Interviewer: The site on the ATP synthase delta chain from Streptococcus is a mostly helical surface where oily side chains lie among threonines and charged groups. A binder has to cover the nonpolar parts without stranding the polar ones away from water.

The target sequence is: MDKKTVKVIEKYSMPFVQLVLEKGEEDRIFSDLTQIKQVAEETGLPSFLKKVAVDESDKEKTIAFFQDSVSPLLQNLIQVLAYNHRANLFYDVLVDCLNRLEKETNRFEVTITSAHPLTDEQKSRLLPLIEKKCL

Our starting design, a 65-residue minibinder, is: MSPYRRMLVRRAQRALEEAERGGPGAPRAIETFFDTVRDYIRFMRARALFGEAASREEDRRYAAQ

The predicted pose of the binder on its target:
Amino acid sequence: MDKKTVKVIEKYSMPFVQLVLEKGEEDRIFSDLTQIKQVAEETGLPSFLKKVAVDESDKEKTIAFFQDSVSPLLQNLIQVLAYNHRANLFYDVLVDCLNRLEKETNRFEVTITSAHPLTDEQKSRLLPLIEKKCL
Amino acid sequence: MSPYRRMLVRRAQRALEEAERGGPGAPRAIETFFDTVRDYIRFMRARALFGEAASREEDRRYAAQ
């Protein structure tokens, strides 16, 4: 992927992830993104969205549907991508959002461990929540 | 893979292939993709909440058709 395309993807993914963290929605958004990413990969949606011969309106309709299945913050991201005619980047933006959220979650866990080591009991309470959201 | 899940994936794939061809069938194909993806997300969420027993029940219902 060329550097110009990466910068366009980050234009959407970086501010979105920052907003998710500010609102404390990371677990819910991570779960939604994971489910949509899996559906897209299994159905061939990324290839469909990148085909030049496919009408932009049809691409925008296919990504717009996912709004019914996700939380409000992700609904807004999908609307912005459709409004800016960036449906072809939908999958790439979702993947970059997931990668950024995974990094931020891991950083948070490392910080807690470094300052105050978690007991096995505390880890037992946190791990099921993280693993459940990663589905 | 669950037979029901496999059927949903295949239906969604075919719907996108039809929509890719364009023409008068494309709007219906996109609607089919939409309905199928909704059912798939419901299936995966039910499995996450209620375990594999929910998946086996859906497979049993599908096989009885």

How do the two meet?

Designer: Every structure here, like every gain, loss or unchanged result, is a computed estimate rather than a measurement. On binder helix 1, R5 and E20 form salt bridges with target E42 and K51, and L16 rests between them. Helix 2 lays I30, F33, F34, V37, Y40 and I41 across the neighbouring surface. This is our first working design, the best so far, against which a new design is judged.

Interviewer: What happens with L16F on helix 1 and Y40W on helix 2?

Designer: The pair is predicted to be severely damaging. Binder L16 touches target T43, L45 and F48, while Y40 lies against target V39 and hydrogen-bonds to E42. With both enlarged, the binder has no reliable placement. Crowding or loss of the tyrosine hydroxyl could be responsible, but the mutations cannot be separated.

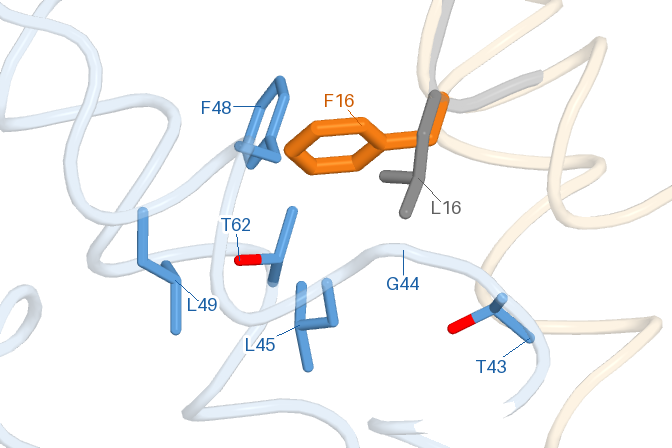
L16F overlaid on the earlier pose near target T43, L45 and F48, with the old side chain gray, the new one orange and target residues blue. These views use one predicted model apiece and draw its polar contacts as dashes; the text follows the consensus of the predictions, so the two can differ.

Interviewer: And E20V, on helix 1?

Designer: It is predicted to be tolerated, with no real change, so the working design keeps E20. Valine gives up the salt bridge to target K51, but still touches F48 and K51 and adds V54. This suggests that nonpolar contact can make up for the charge pair.

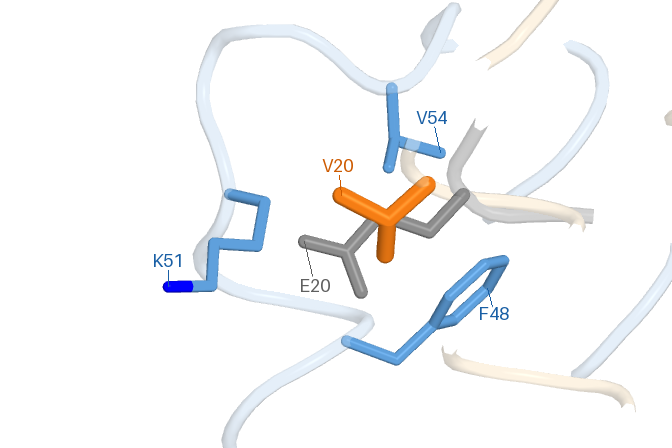
E20V beside target F48, K51 and V54.

Interviewer: What about Q13N, on the same helix?

Designer: That mutation is predicted to be damaging. Glutamine hydrogen-bonds to the backbone of target E42. Asparagine keeps the contact with target T43 but loses the bond, probably because it is one carbon shorter.

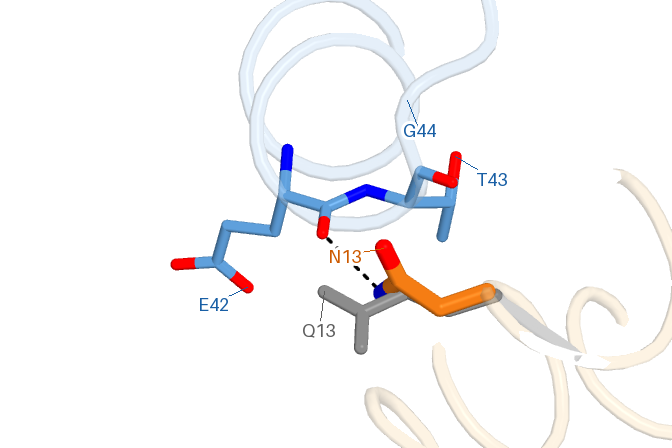
Q13N with target E42, T43 and G44.

Interviewer: How does E20D fare?

Designer: It is predicted to be strongly damaging. Aspartate retains the salt bridge to target K51 but no longer reaches F48, and binder L16 slips off target T43 and L45. Since valine keeps F48 without the charge, I infer that covering this ring matters more than pairing with the lysine.

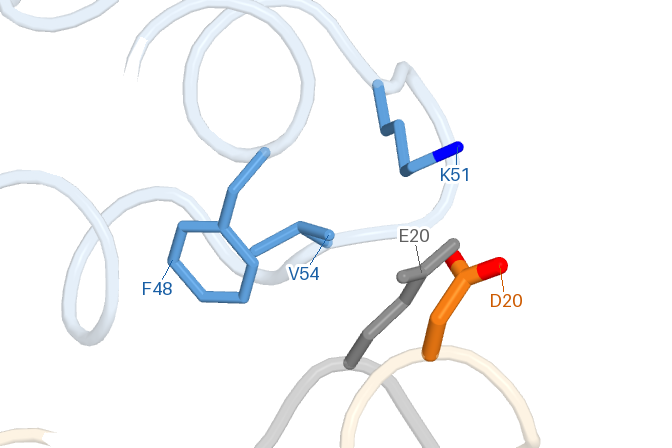
E20D near target F48, K51 and V54.

Interviewer: What does L16M do alone?

Designer: This design is predicted to be very damaging to binding. Leucine's contacts with target T43, L45 and F48 give way to an uncertain binding arrangement. Methionine is also hydrophobic, but it is unbranched and more flexible, so oiliness alone seems insufficient here.

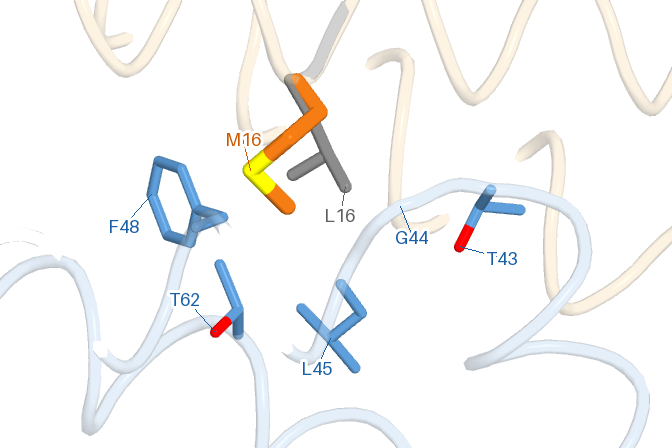
L16M superimposed on the earlier pose, with target T43, L45 and F48.

Interviewer: On helix 2, what about I41V?

Designer: The change is predicted to be damaging. Isoleucine touches target S69, whereas valine, one carbon smaller, meets F66. The binder shifts, and its L16 leaves target T43 and L45. A small trim on one helix apparently unsettles the other.

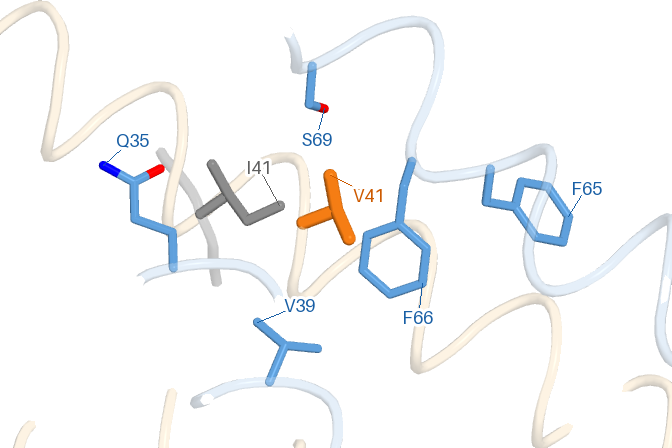
I41V among target V39, F65, F66 and S69.

Interviewer: Suppose E20W comes together with M44Y on helix 2.

Designer: Together they are predicted to be severely damaging. Beforehand, binder E20 meets target F48 and K51, and binder M44 only grazes target Q38. Afterwards, the complex is too uncertain to assign contacts. Either large ring might be hard to accommodate.

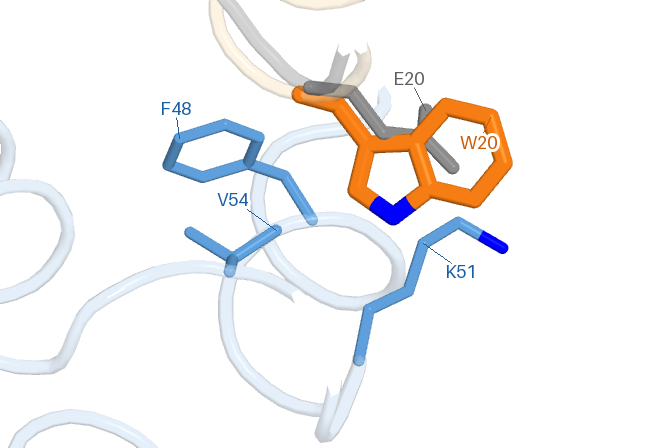
E20W laid onto the earlier pose beside target F48, K51 and V54.

Interviewer: And R5M on helix 1 with I30Q on helix 2?

Designer: That combination is predicted to be highly damaging, and it leaves no dependable pose. Methionine cannot replace the salt bridge from binder R5 to target E42, and glutamine puts a polar amide where binder I30 rests on target D58 and T62. Either change could contribute.

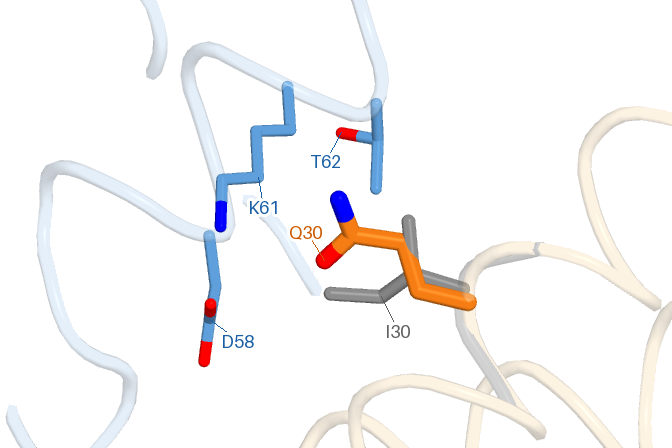
I30Q overlaid on the earlier pose near target D58, K61 and T62.

Interviewer: What comes of R38E, on binder helix 2?

Designer: Reversing that charge is predicted to be strongly damaging. The arginine has no consistent partner on the target, yet the glutamate design cannot be placed with confidence. The contacts do not explain this result.

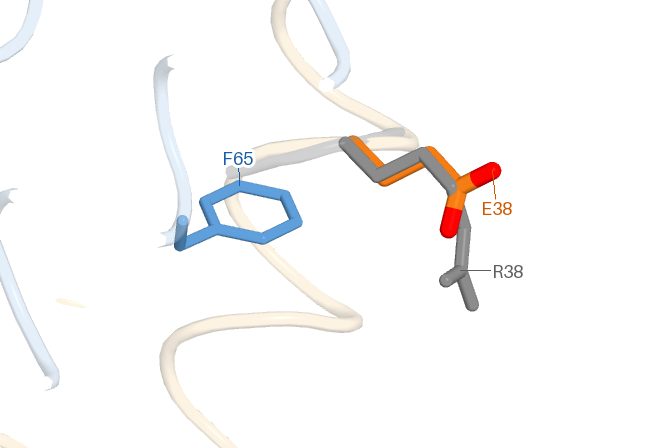
R38E superimposed on the earlier pose, with target F65.

Interviewer: How about L16V?

Designer: Valine is predicted to be severely damaging there, with no trustworthy placement. It may be too short to span target T43, L45 and F48 as leucine does, and it suits helices less well. Taken with methionine, this points to a need for leucine's particular shape.

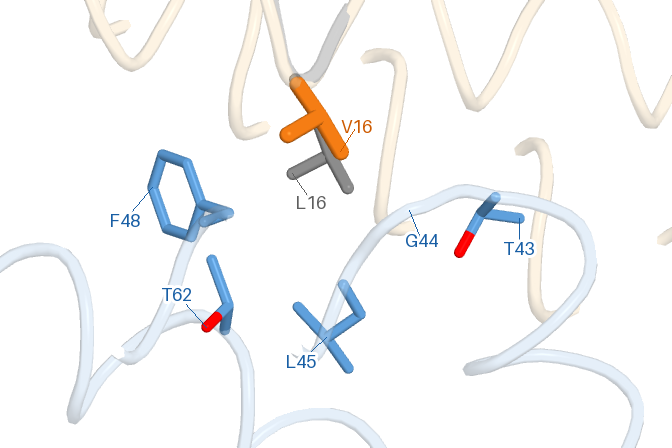
L16V laid onto the earlier pose by target T43, L45 and F48.

Interviewer: What happens with F34V, on helix 2?

Designer: It is predicted to be strongly advantageous, and this becomes the working design. Phenylalanine touches only target F65, while valine meets F48, K61 and F65 as the binder shifts. Binder I30 also gains target F48, and binder L16 trades target T43 and L45 for G44 and K51. Removing the bulky ring plausibly lets helix 2 settle against the target's two phenylalanines.

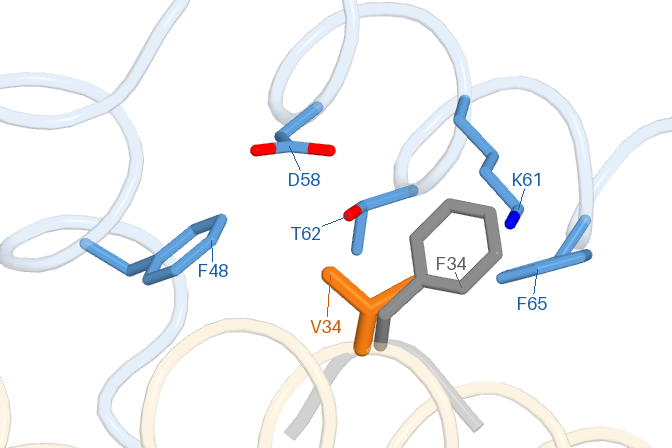
F34V with the old binder laid onto the new pose, near target F48, K61 and F65.

Interviewer: From there, what do V9L and A19I do on helix 1?

Designer: The pair is predicted to be advantageous, and both are carried forward. Leucine keeps valine's contact with target E42 and adds T43. Isoleucine reaches target F48 and K51, where alanine has no lasting contact in the shifted pose. The added coverage seems to outweigh losses that include binder Q13's backbone hydrogen bond, though neither mutation can be credited alone.

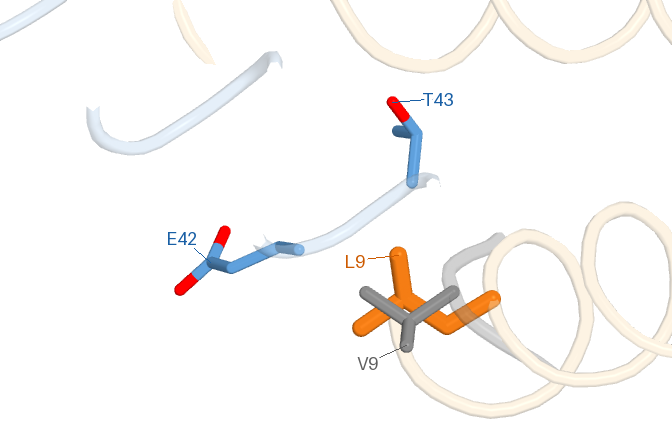
V9L beside target E42 and T43.

Interviewer: What about V37S, on helix 2?

Designer: Serine is predicted to be damaging. Valine only brushes target T43, L45, T62 and F65. Serine sits against F65, but the binder moves, separating its I19 from target K51 and its I30 from target F48. A hydroxyl may be a poor match for these largely nonpolar surroundings.

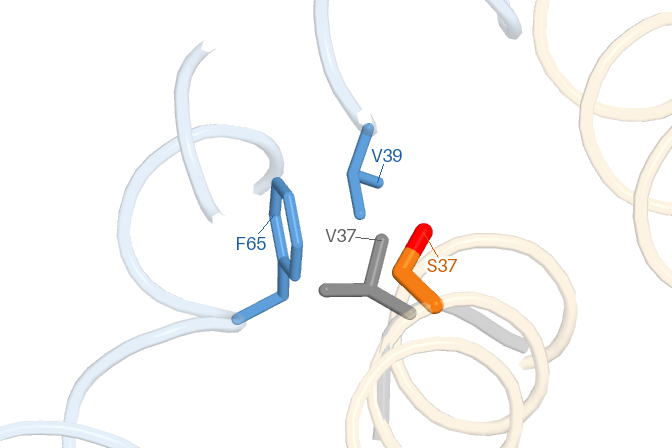
V37S with the old binder overlaid on the new pose, near target V39 and F65.

Interviewer: And R5G?

Designer: It is predicted to be tolerated, an essentially neutral change, and the working design keeps R5. Glycine loses the salt bridge to target E42 and makes no regular contact in its place, so that bridge looks dispensable. This casts suspicion on I30Q in the earlier pair, although both the background and the substitution at position 5 differ.

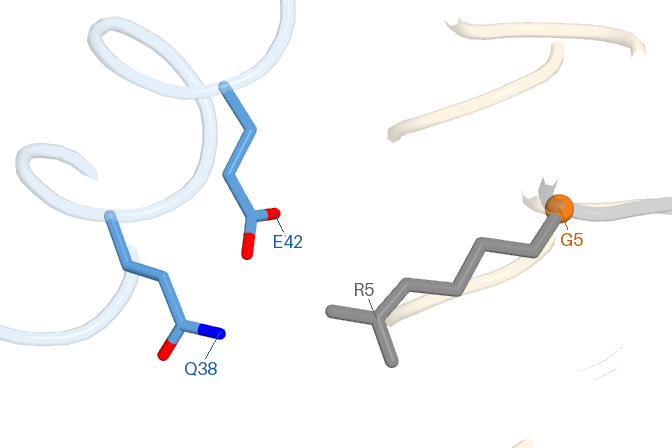
R5G with target Q38 and E42.

Interviewer: How does M44F compare?

Designer: The ring is predicted to be tolerated, with no clear gain, so methionine stays. Binder M44 now touches target V39, and phenylalanine adds Q35 and Q38. Meanwhile binder R45 loses a hydrogen bond to the backbone of target D68, which may cancel the benefit.

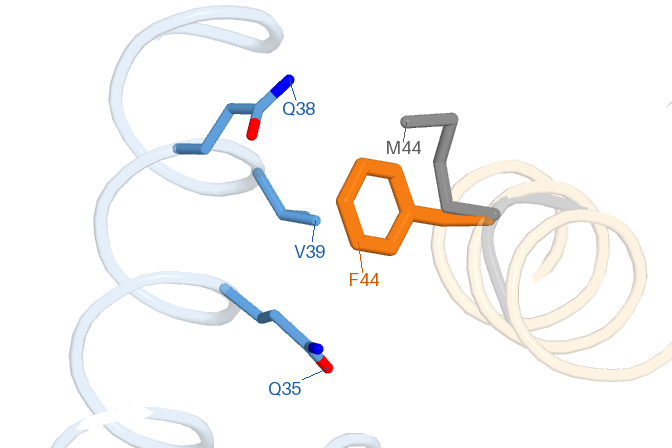
M44F with the old binder laid onto the new pose, beside target Q35, Q38 and V39.

Interviewer: What does V34K do?

Designer: This mutation is predicted to be damaging. Valine contacts target F48, K61, T62 and F65, but lysine keeps only F65 as the binder shifts. Phenylalanine also reaches only F65, which suggests that a compact side chain fits best. A positive charge near target K61 may add to the cost.

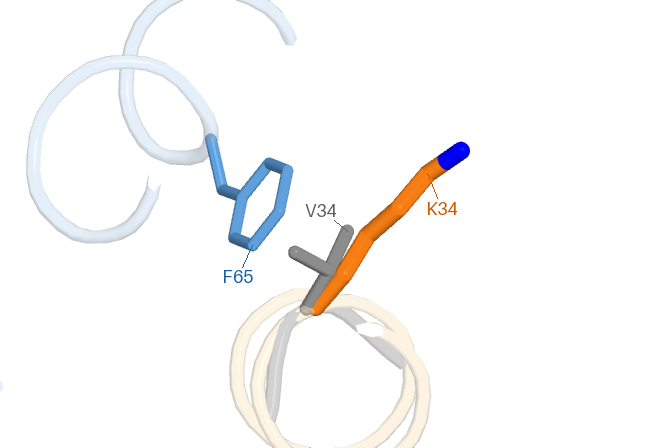
V34K with the old binder superimposed on the new pose, next to target F65.

Interviewer: And E58A, on binder helix 3?

Designer: It is predicted to be advantageous and joins the working design. Neither glutamate nor alanine has a persistent contact with the target, so the interface offers no direct explanation. Alanine's preference for helices or the removal of a negative charge might help, but that is conjecture.

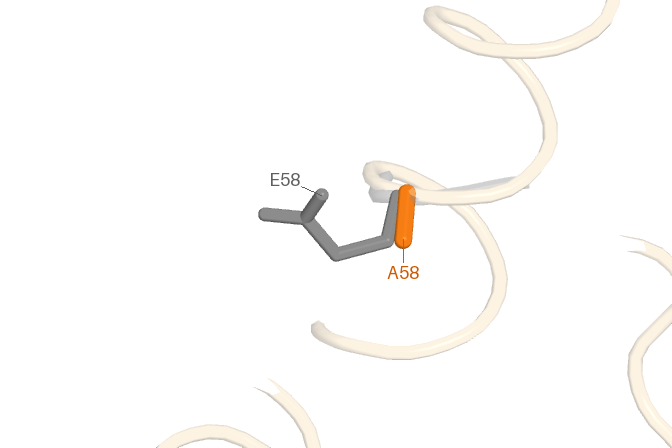
E58A, with no target residue close enough to be drawn.

Interviewer: Which design is best overall?

Designer: The one carrying V9L, A19I, F34V and E58A. Together these are predicted to be strongly advantageous over the start, and the interface is modelled with confidence.

Its sequence is: MSPYRRMLLRRAQRALEEIERGGPGAPRAIETFVDTVRDYIRFMRARALFGEAASREADRRYAAQ

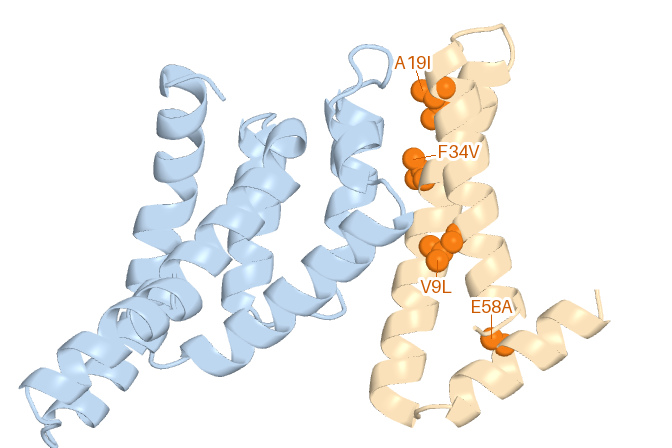
The whole final complex, with the target pale blue, the binder pale orange and side chains that differ from the start as orange spheres.

Interviewer: What does this target want from a binder?

Designer: The predictions favor closely fitted nonpolar side chains around target F48 and F65. On the binder, that means leucine at 16 and a compact valine at 34, with I30 and F33 also covering F48, and I41 meeting target F65 and F66. Binder L9 and I19 are favored as a pair, and binder Y40 supplies packing and a hydrogen bond at target E42. Away from the interface, alanine is preferred at binder position 58.

The salt bridges from binder R5 and E20 each appear expendable, though position 20 accepts valine far better than aspartate. The predictions argue against replacing binder L16, trimming I41 to valine, or placing a long or bulky residue at 34, serine at 37 or glutamate at 38. Above all, they favor side chains sized to let both helices lie against the target's nonpolar patch.